Client: The target is a DinB family protein from a Saprospiraceae bacterium.

Target sequence: MSIQSNLTITIQNRKAFKKILDSLSIEQINKIPQGFNNNIIWNAAHVLSIQQMLTYALGNLPFTLPKDQILEFNMGTRPQKEYVDEFIDQIKSQFFSTHDQLVQDISENKFETFNPFMTAIKVEVINIETAIAFNQYHEALHMGYMLNIRRFL

Starting minibinder: NDDDDDEAKFKLVIKMVEFFKKHGIDGMFKVLEEVAKLKNSEEILLNLFFAGNSYQRYKLENGDDDDDEDDDFIIAQINFLILVLLNDVIQ

Predicted complex (target, then binder):
Amino acid sequence: MSIQSNLTITIQNRKAFKKILDSLSIEQINKIPQGFNNNIIWNAAHVLSIQQMLTYALGNLPFTLPKDQILEFNMGTRPQKEYVDEFIDQIKSQFFSTHDQLVQDISENKFETFNPFMTAIKVEVINIETAIAFNQYHEALHMGYMLNIRRFL
Amino acid sequence: NDDDDDEAKFKLVIKMVEFFKKHGIDGMFKVLEEVAKLKNSEEILLNLFFAGNSYQRYKLENGDDDDDEDDDFIIAQINFLILVLLNDVIQ
Repeated sequence: MSIQSNLTITIQNRKAFKKILDSLSIEQINKIPQGFNNNIIWNAAHVLSIQQMLTYALGNLPFTLPKDQILEFNMGTRPQKEYVDEFIDQIKSQFFSTHDQLVQDISENKFETFNPFMTAIKVEVINIETAIAFNQYHEALHMGYMLNIRRFL
Repeated sequence: NDDDDDEAKFKLVIKMVEFFKKHGIDGMFKVLEEVAKLKNSEEILLNLFFAGNSYQRYKLENGDDDDDEDDDFIIAQINFLILVLLNDVIQ
């Protein structure tokens, strides 16, 4: 699958994330339903953090999001607080700004070096092309988690 | 494996996983933050990152792990913490 095809799927998935956020109250967005370890907002912010890790971190480039935000929602974390509307709006905006910046940086050939990374499911990410493919999978996985959480809201 | 360097690297990865299980992600990050302050922090962090990758590759090439799936996710979490700190050191 081409880089362009993977990026097209990813942007459509991010539009769906925004629609989910738009459709829920702030109470619902912050709720951790019984039996779950996280909530809607954590999953939304997590896909932003991991996109940064799989591309910019492995590519030896500066993050395009605040480091503290990336760490807060990194792999293995849990929601730290109840997030306010301003933060929710920030996440909605970042869905598009981070995607657009990545598309631009790829088109400008900025990913000149790349550190290979063996993922937990034993798929190796070795360059920007494999990073985009794995990121598409990962964001779709978290879309599935969000849809499941929504059933209990 | 016959490579002594690989044996030492794998023992280190296993110890990091044990530390993570005991002290959690916050404990691991605190230790890695202290490593990031060292003079040769870039070299050390890269070596830790590559040790994790090498161990994961070794397990893939040398058979199935029937109950190590949680360890695989821990190694990935540790490597993501290392990558955040490495990004700071390089920048």

Consultant: Every structure and binding outcome here is a prediction from modelling, not a measurement.

Client: What would you expect the binder substitutions I25L, F29Y, N53D and F80E to do to binding?

Consultant: Probably weaken it greatly. The binder's F80, in helix 4, lies against the target's I50, M53, M75 and F117. E80 hydrogen-bonds to the M75 backbone but loses I50 and F117, and a charge plausibly suits this greasy patch poorly. D53 loses its hydrogen bond to the target's P116 backbone, while L25 and Y29 change little.

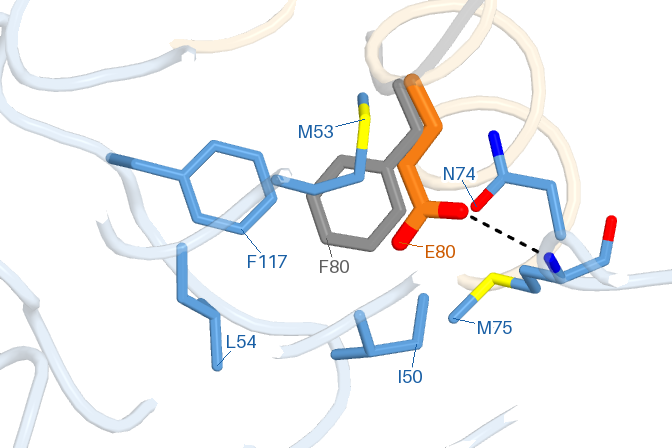
F80E, with the old side chain gray, the new one orange and target residues including I50, M53, M75 and F117 blue. Each close-up shows one of several predicted models, with close polar atoms joined by dashes; a bond that most other predictions lack is treated as absent in the text.

Client: Is predicted binding enhanced by the F73I, A76E, F80T and D88P mutant?

Consultant: No, sharply diminished. The small T80 keeps M53 and hydrogen-bonds to the target's N74, but leaves the rest of the patch. I73 loses M75, and P88 forfeits the salt bridge to K67 and may distort helix 4. E76's new hydrogen bond to the target's A120 backbone apparently cannot compensate.

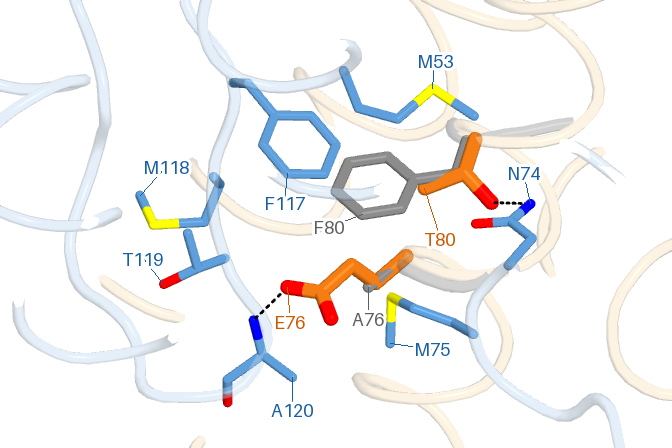
F80T and A76E near the target's M53, N74, M75, F117 and A120.

Client: Does Q56Y with F80M improve or worsen modelled binding?

Consultant: Worsens it. M80 stays hydrophobic but misses the target's I50. In helix 3, Y56 trades the target's K122 for T119 and A120. Either substitution could be responsible.

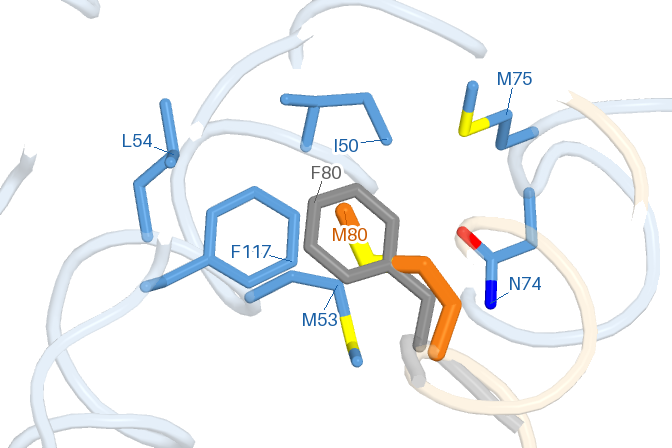
F80M beside the target's I50, M53, M75 and F117.

Client: Is the F29W, Q56M, D72G and F80W mutant a predicted improvement or a regression?

Consultant: A large regression. W80 also misses the target's I50, so a bigger ring seems no replacement. G72 loses the salt bridge to the target's K122, and M56 leaves that lysine too. W29 keeps the contact with L71.

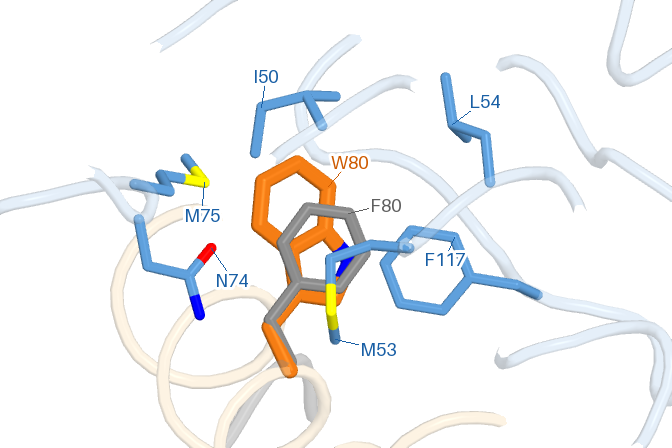
F80W beside the target's I50, M53, M75 and F117.

Client: Compared with the starting design, does F29P with F80L have improved predicted binding?

Consultant: No, it declines steeply. P29 abandons the target's L71 and may kink helix 2. L80, like the other replacements, fails to reach I50. Phenylalanine's shape probably matters here, although position 80 never changes alone.

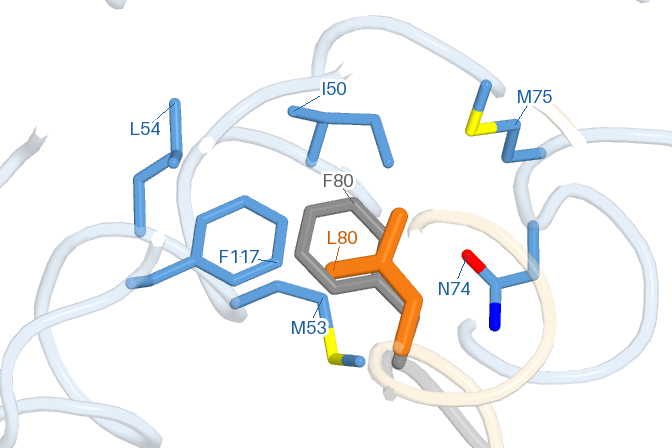
F80L beside the target's I50, M53, M75 and F117.

Client: Is I25R with L60K expected to make the binder stick better?

Consultant: Yes, it improves predicted binding, and both substitutions carry forward. In helix 2, I25 only grazes the target's M75 to T77 loop, whereas R25 rests against T77 and hydrogen-bonds to the L71 backbone. In helix 3, K60 keeps leucine's contact with the target's K122 and bonds to its backbone. Long side chains with donor tips plausibly suit these exposed carbonyls.

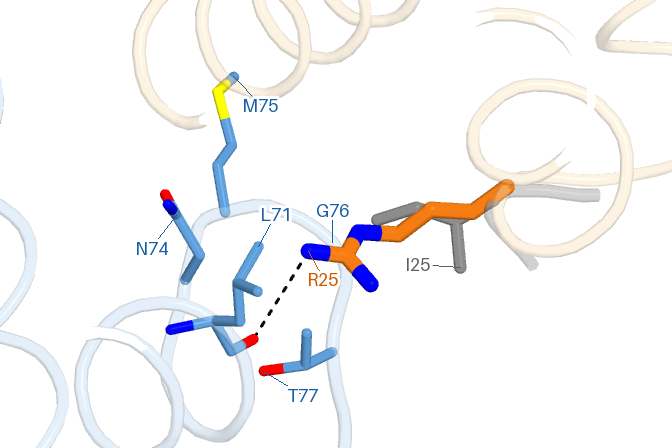
I25R near the target's L71, M75, G76 and T77.

Client: What would you expect from adding D70E, F73Y, N79Q and Q91H?

Consultant: Probably stronger binding, making this the best design so far. At the binder's tail, H91 keeps the target's P62, adds L61 and hydrogen-bonds to the N60 backbone. The longer Q79 settles against F117, which N79 only brushes. Y73 keeps M75 but loses A120, and E70 makes no lasting contact. The binder's Q56 also gains a hydrogen bond to K122. All these substitutions carry forward, with none separately credited.

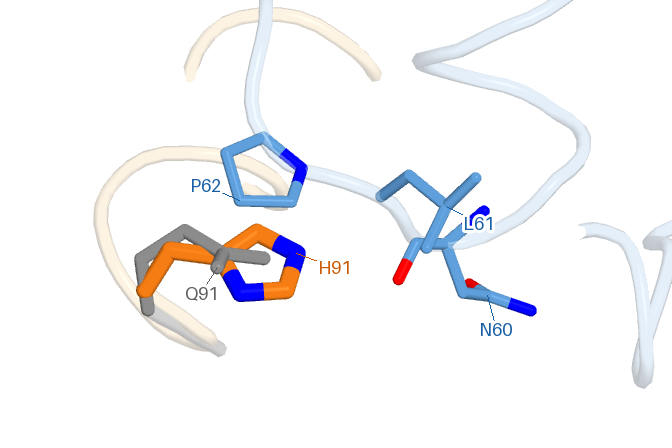
Q91H beside the target's N60, L61 and P62.

Client: Is modelled binding enhanced by V35I with I90R?

Consultant: No, essentially unaltered, so neither is kept. R90, at the end of helix 4, turns a glancing contact with the target's N60 into a hydrogen bond, perhaps too exposed to count for much. Position 35 stays off the interface.

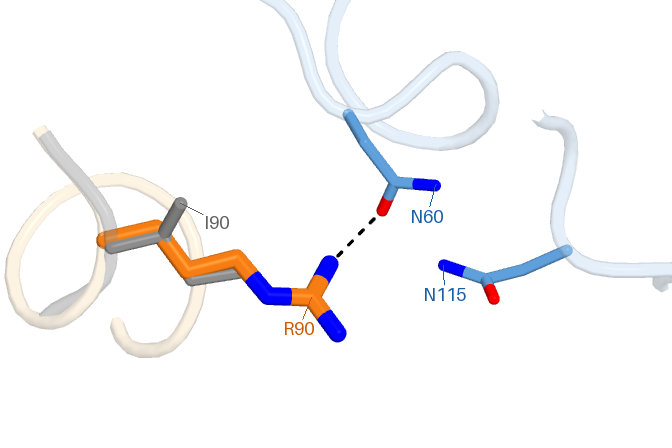
I90R near the target's N60 and N115.

Client: Does A76S with I90R improve or worsen predicted binding?

Consultant: Neither; it looks neutral. R90 forms the same hydrogen bond, and S76, scarcely larger than alanine, still touches the target's M75.

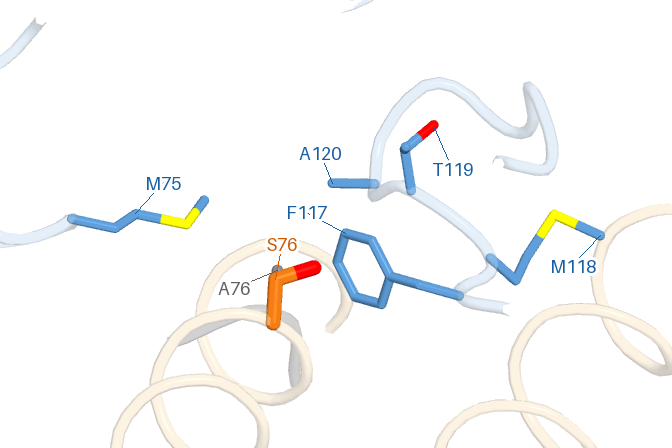
A76S near the target's M75, F117 and A120.

Client: Is the E43K, K60L, I75V and V84I mutant a predicted improvement or a regression?

Consultant: Neither; it performs on par. I84 keeps the target's M53, K67 and L71 but loses F63, and binder positions 43 and 75 make no lasting contact. L60 gives up the bond to the K122 backbone at no evident cost, hinting that R25 matters more to the earlier gain.

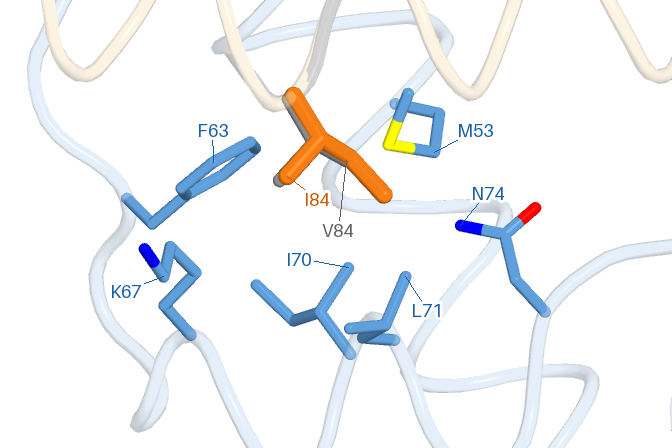
V84I among the target's M53, F63, K67 and L71.

Client: Against the best design so far, do G27A, E43K, K60L and A76T improve modelled binding?

Consultant: No, it is on a par. T76 adds the target's F117 to its M75 contact, L60 again loses the backbone bond, and A27 and K43 stay clear of the target. Position 76 seems to accept several small side chains.

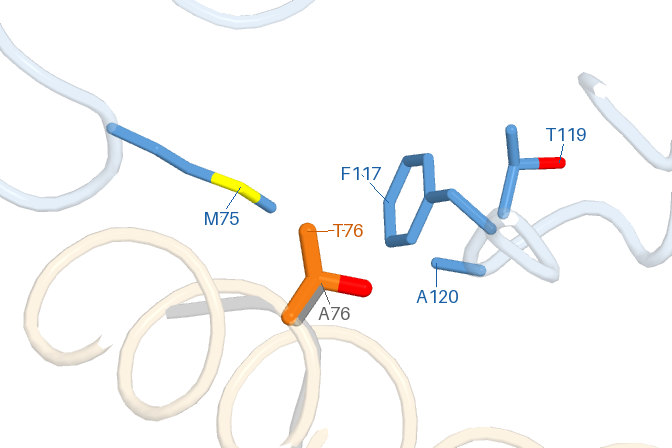
A76T near the target's M75, F117 and A120.

Client: Is L81F with L83F expected to make the binder stick better?

Consultant: No, it makes predicted binding worse. In helix 4, L83 nestles against the target's M53, A57 and L58, while F83 exchanges M53 for N115. F81 moves onto the target's L71, and the binder's R25 and F29 lose hold of it, which suggests crowding.

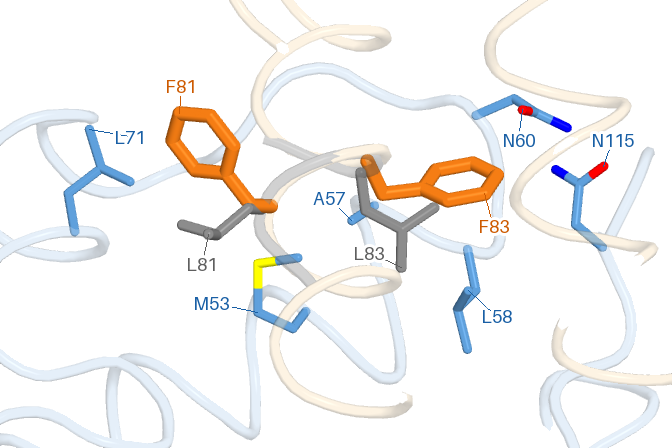
L83F and L81F near the target's M53, A57, L58, L71 and N115.

Client: What would you expect Y73E with L83R to do?

Consultant: Probably nothing much. R83 keeps the target's M53, A57 and L58, presumably through its flexible stem, and hydrogen-bonds to N60, N115 and the A57 backbone. E73 still touches M75. The binder's Q56 loses its hydrogen bond to K122, so gains and losses may cancel.

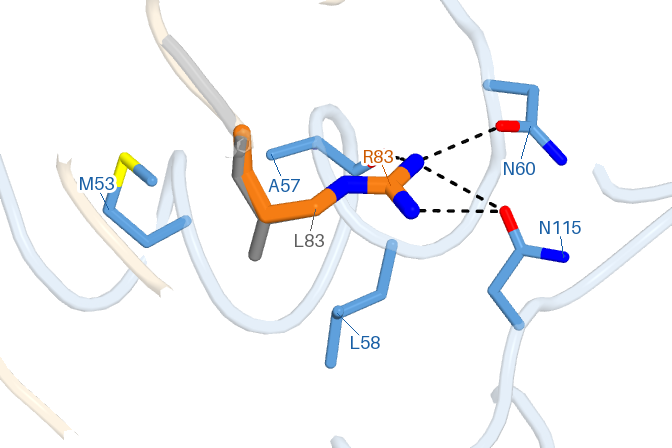
L83R among the target's M53, A57, L58, N60 and N115.

Client: Is predicted binding enhanced by F50H, Q56W, L83F and H91L?

Consultant: No, greatly diminished. F83 again misses the target's M53, W56 drops the hydrogen bond to K122, L91 retains only P62, and H50 merely skims N115. The binder's R57 also loses its salt bridge to E124, so the damage looks widespread.

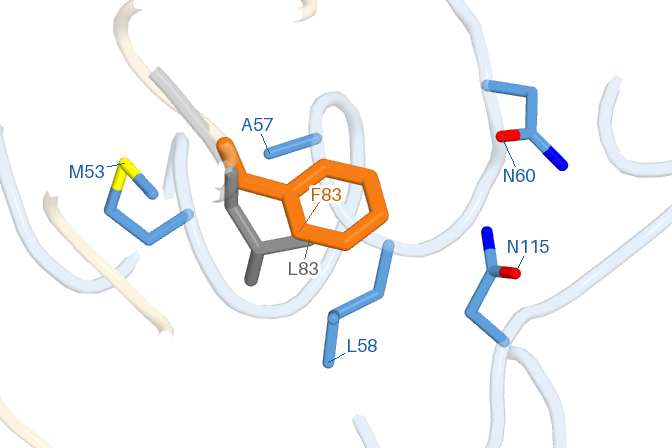
L83F near the target's M53, A57, L58 and N115.

Client: Do V35I, F50E, K60L and Q77E improve or worsen modelled binding?

Consultant: Neither; they look neutral. E77, shaped like glutamine, keeps the target's M75 and G76, and I35 stays remote. E50 leaves the target's N115 and L60 drops its backbone bond, so both contacts appear dispensable.

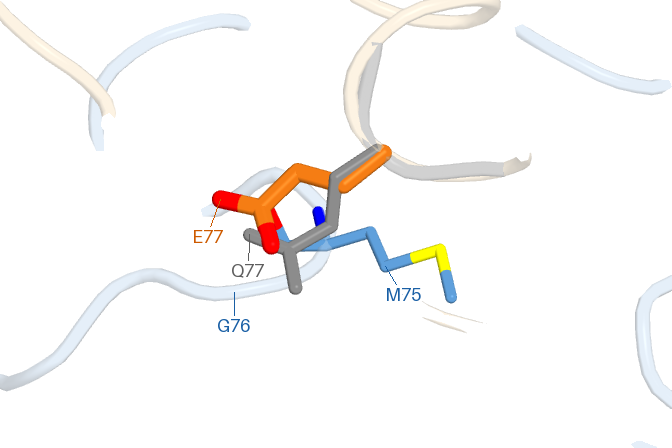
Q77E beside the target's M75 and G76.

Client: Is the R25S, Y73E, Q79R and N87D mutant a predicted improvement or a regression?

Consultant: A large regression. S25 is too short to hold the target's L71 and T77. D87, lacking asparagine's donor group, swaps a hydrogen bond to the L61 backbone for one to F63, and E73 only grazes M75. R79 bonds to the target's P116 backbone, but the binder's N53 loses its own bond there, perhaps through competition.

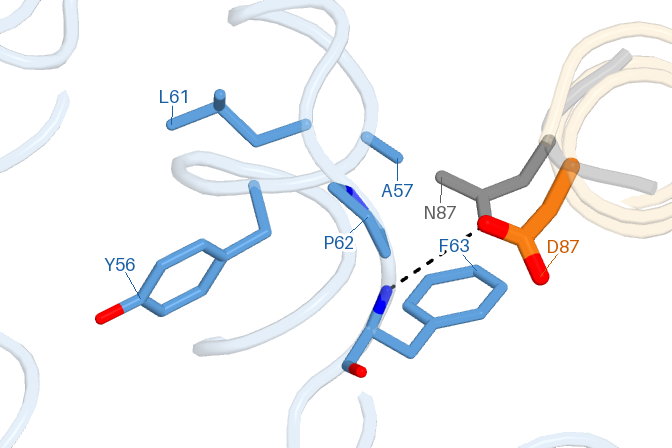
N87D beside the target's L61, P62 and F63.

Client: Compared with the best design so far, do F29L, Q56I, A76G and L83F improve predicted binding?

Consultant: No, it declines. L29 loses the target's L71, I56 loses K122, and G76 hardly reaches M75. F83 misses M53 once more, and every mutant carrying it fares worse, though always alongside other substitutions.

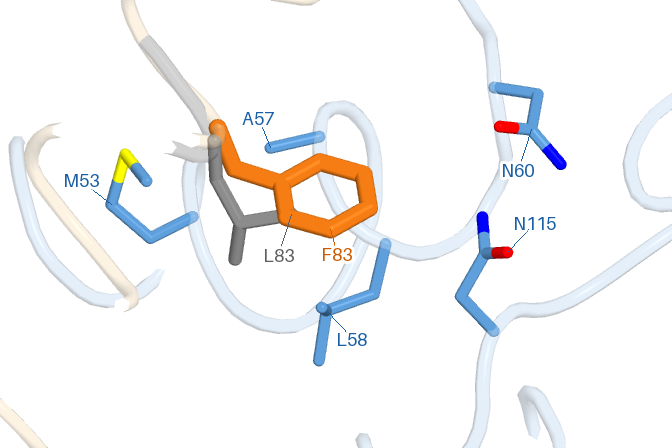
L83F beside the target's M53, A57, L58 and N115.

Client: Which design comes out best overall?

Consultant: The one carrying I25R, L60K, D70E, F73Y, N79Q and Q91H. It is predicted to bind better than the start, with a confidently modelled interface.

Final sequence: NDDDDDEAKFKLVIKMVEFFKKHGRDGMFKVLEEVAKLKNSEEILLNLFFAGNSYQRYKKENGDDDDDEEDDYIIAQIQFLILVLLNDVIH

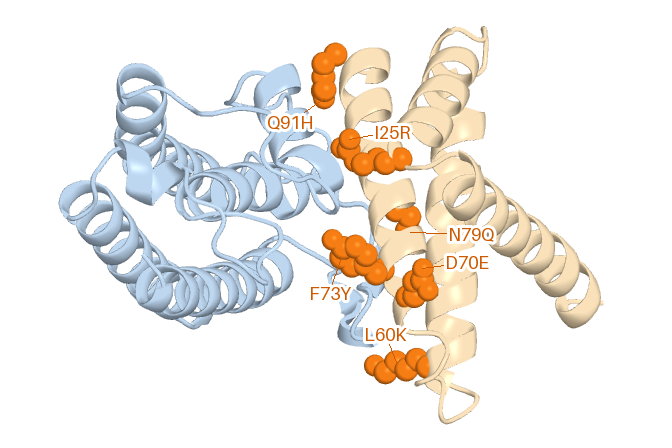
The final complex, with the target pale blue, the binder pale orange and side chains that differ from the start as orange spheres.

Client: What does this target want from a binder?

Consultant: The predictions favor a hydrophobic centre on helix 4: F80 against the target's I50, M53, M75 and F117, L83 against M53, A57 and L58, and valine or isoleucine at 84. A small side chain suits position 76, and F29 covers the target's L71.

Around that centre, they favor hydrogen-bond donors that reach the target's backbone: R25 to L71, N53 to P116 and M118, N87 to L61, and H91 to N60. The binder's Q56 and D72 engage K122, while its R57 and D88 pair with E124 and K67. Binder positions 35, 43, 60 and 90 look tolerant, and extra hydrogen bonds do not guarantee a gain.

The predictions discourage replacing F80, putting phenylalanine at 83, making 56 hydrophobic, shrinking R25 and placing proline within the helices. Since substitutions always come in groups, these preferences remain inferences.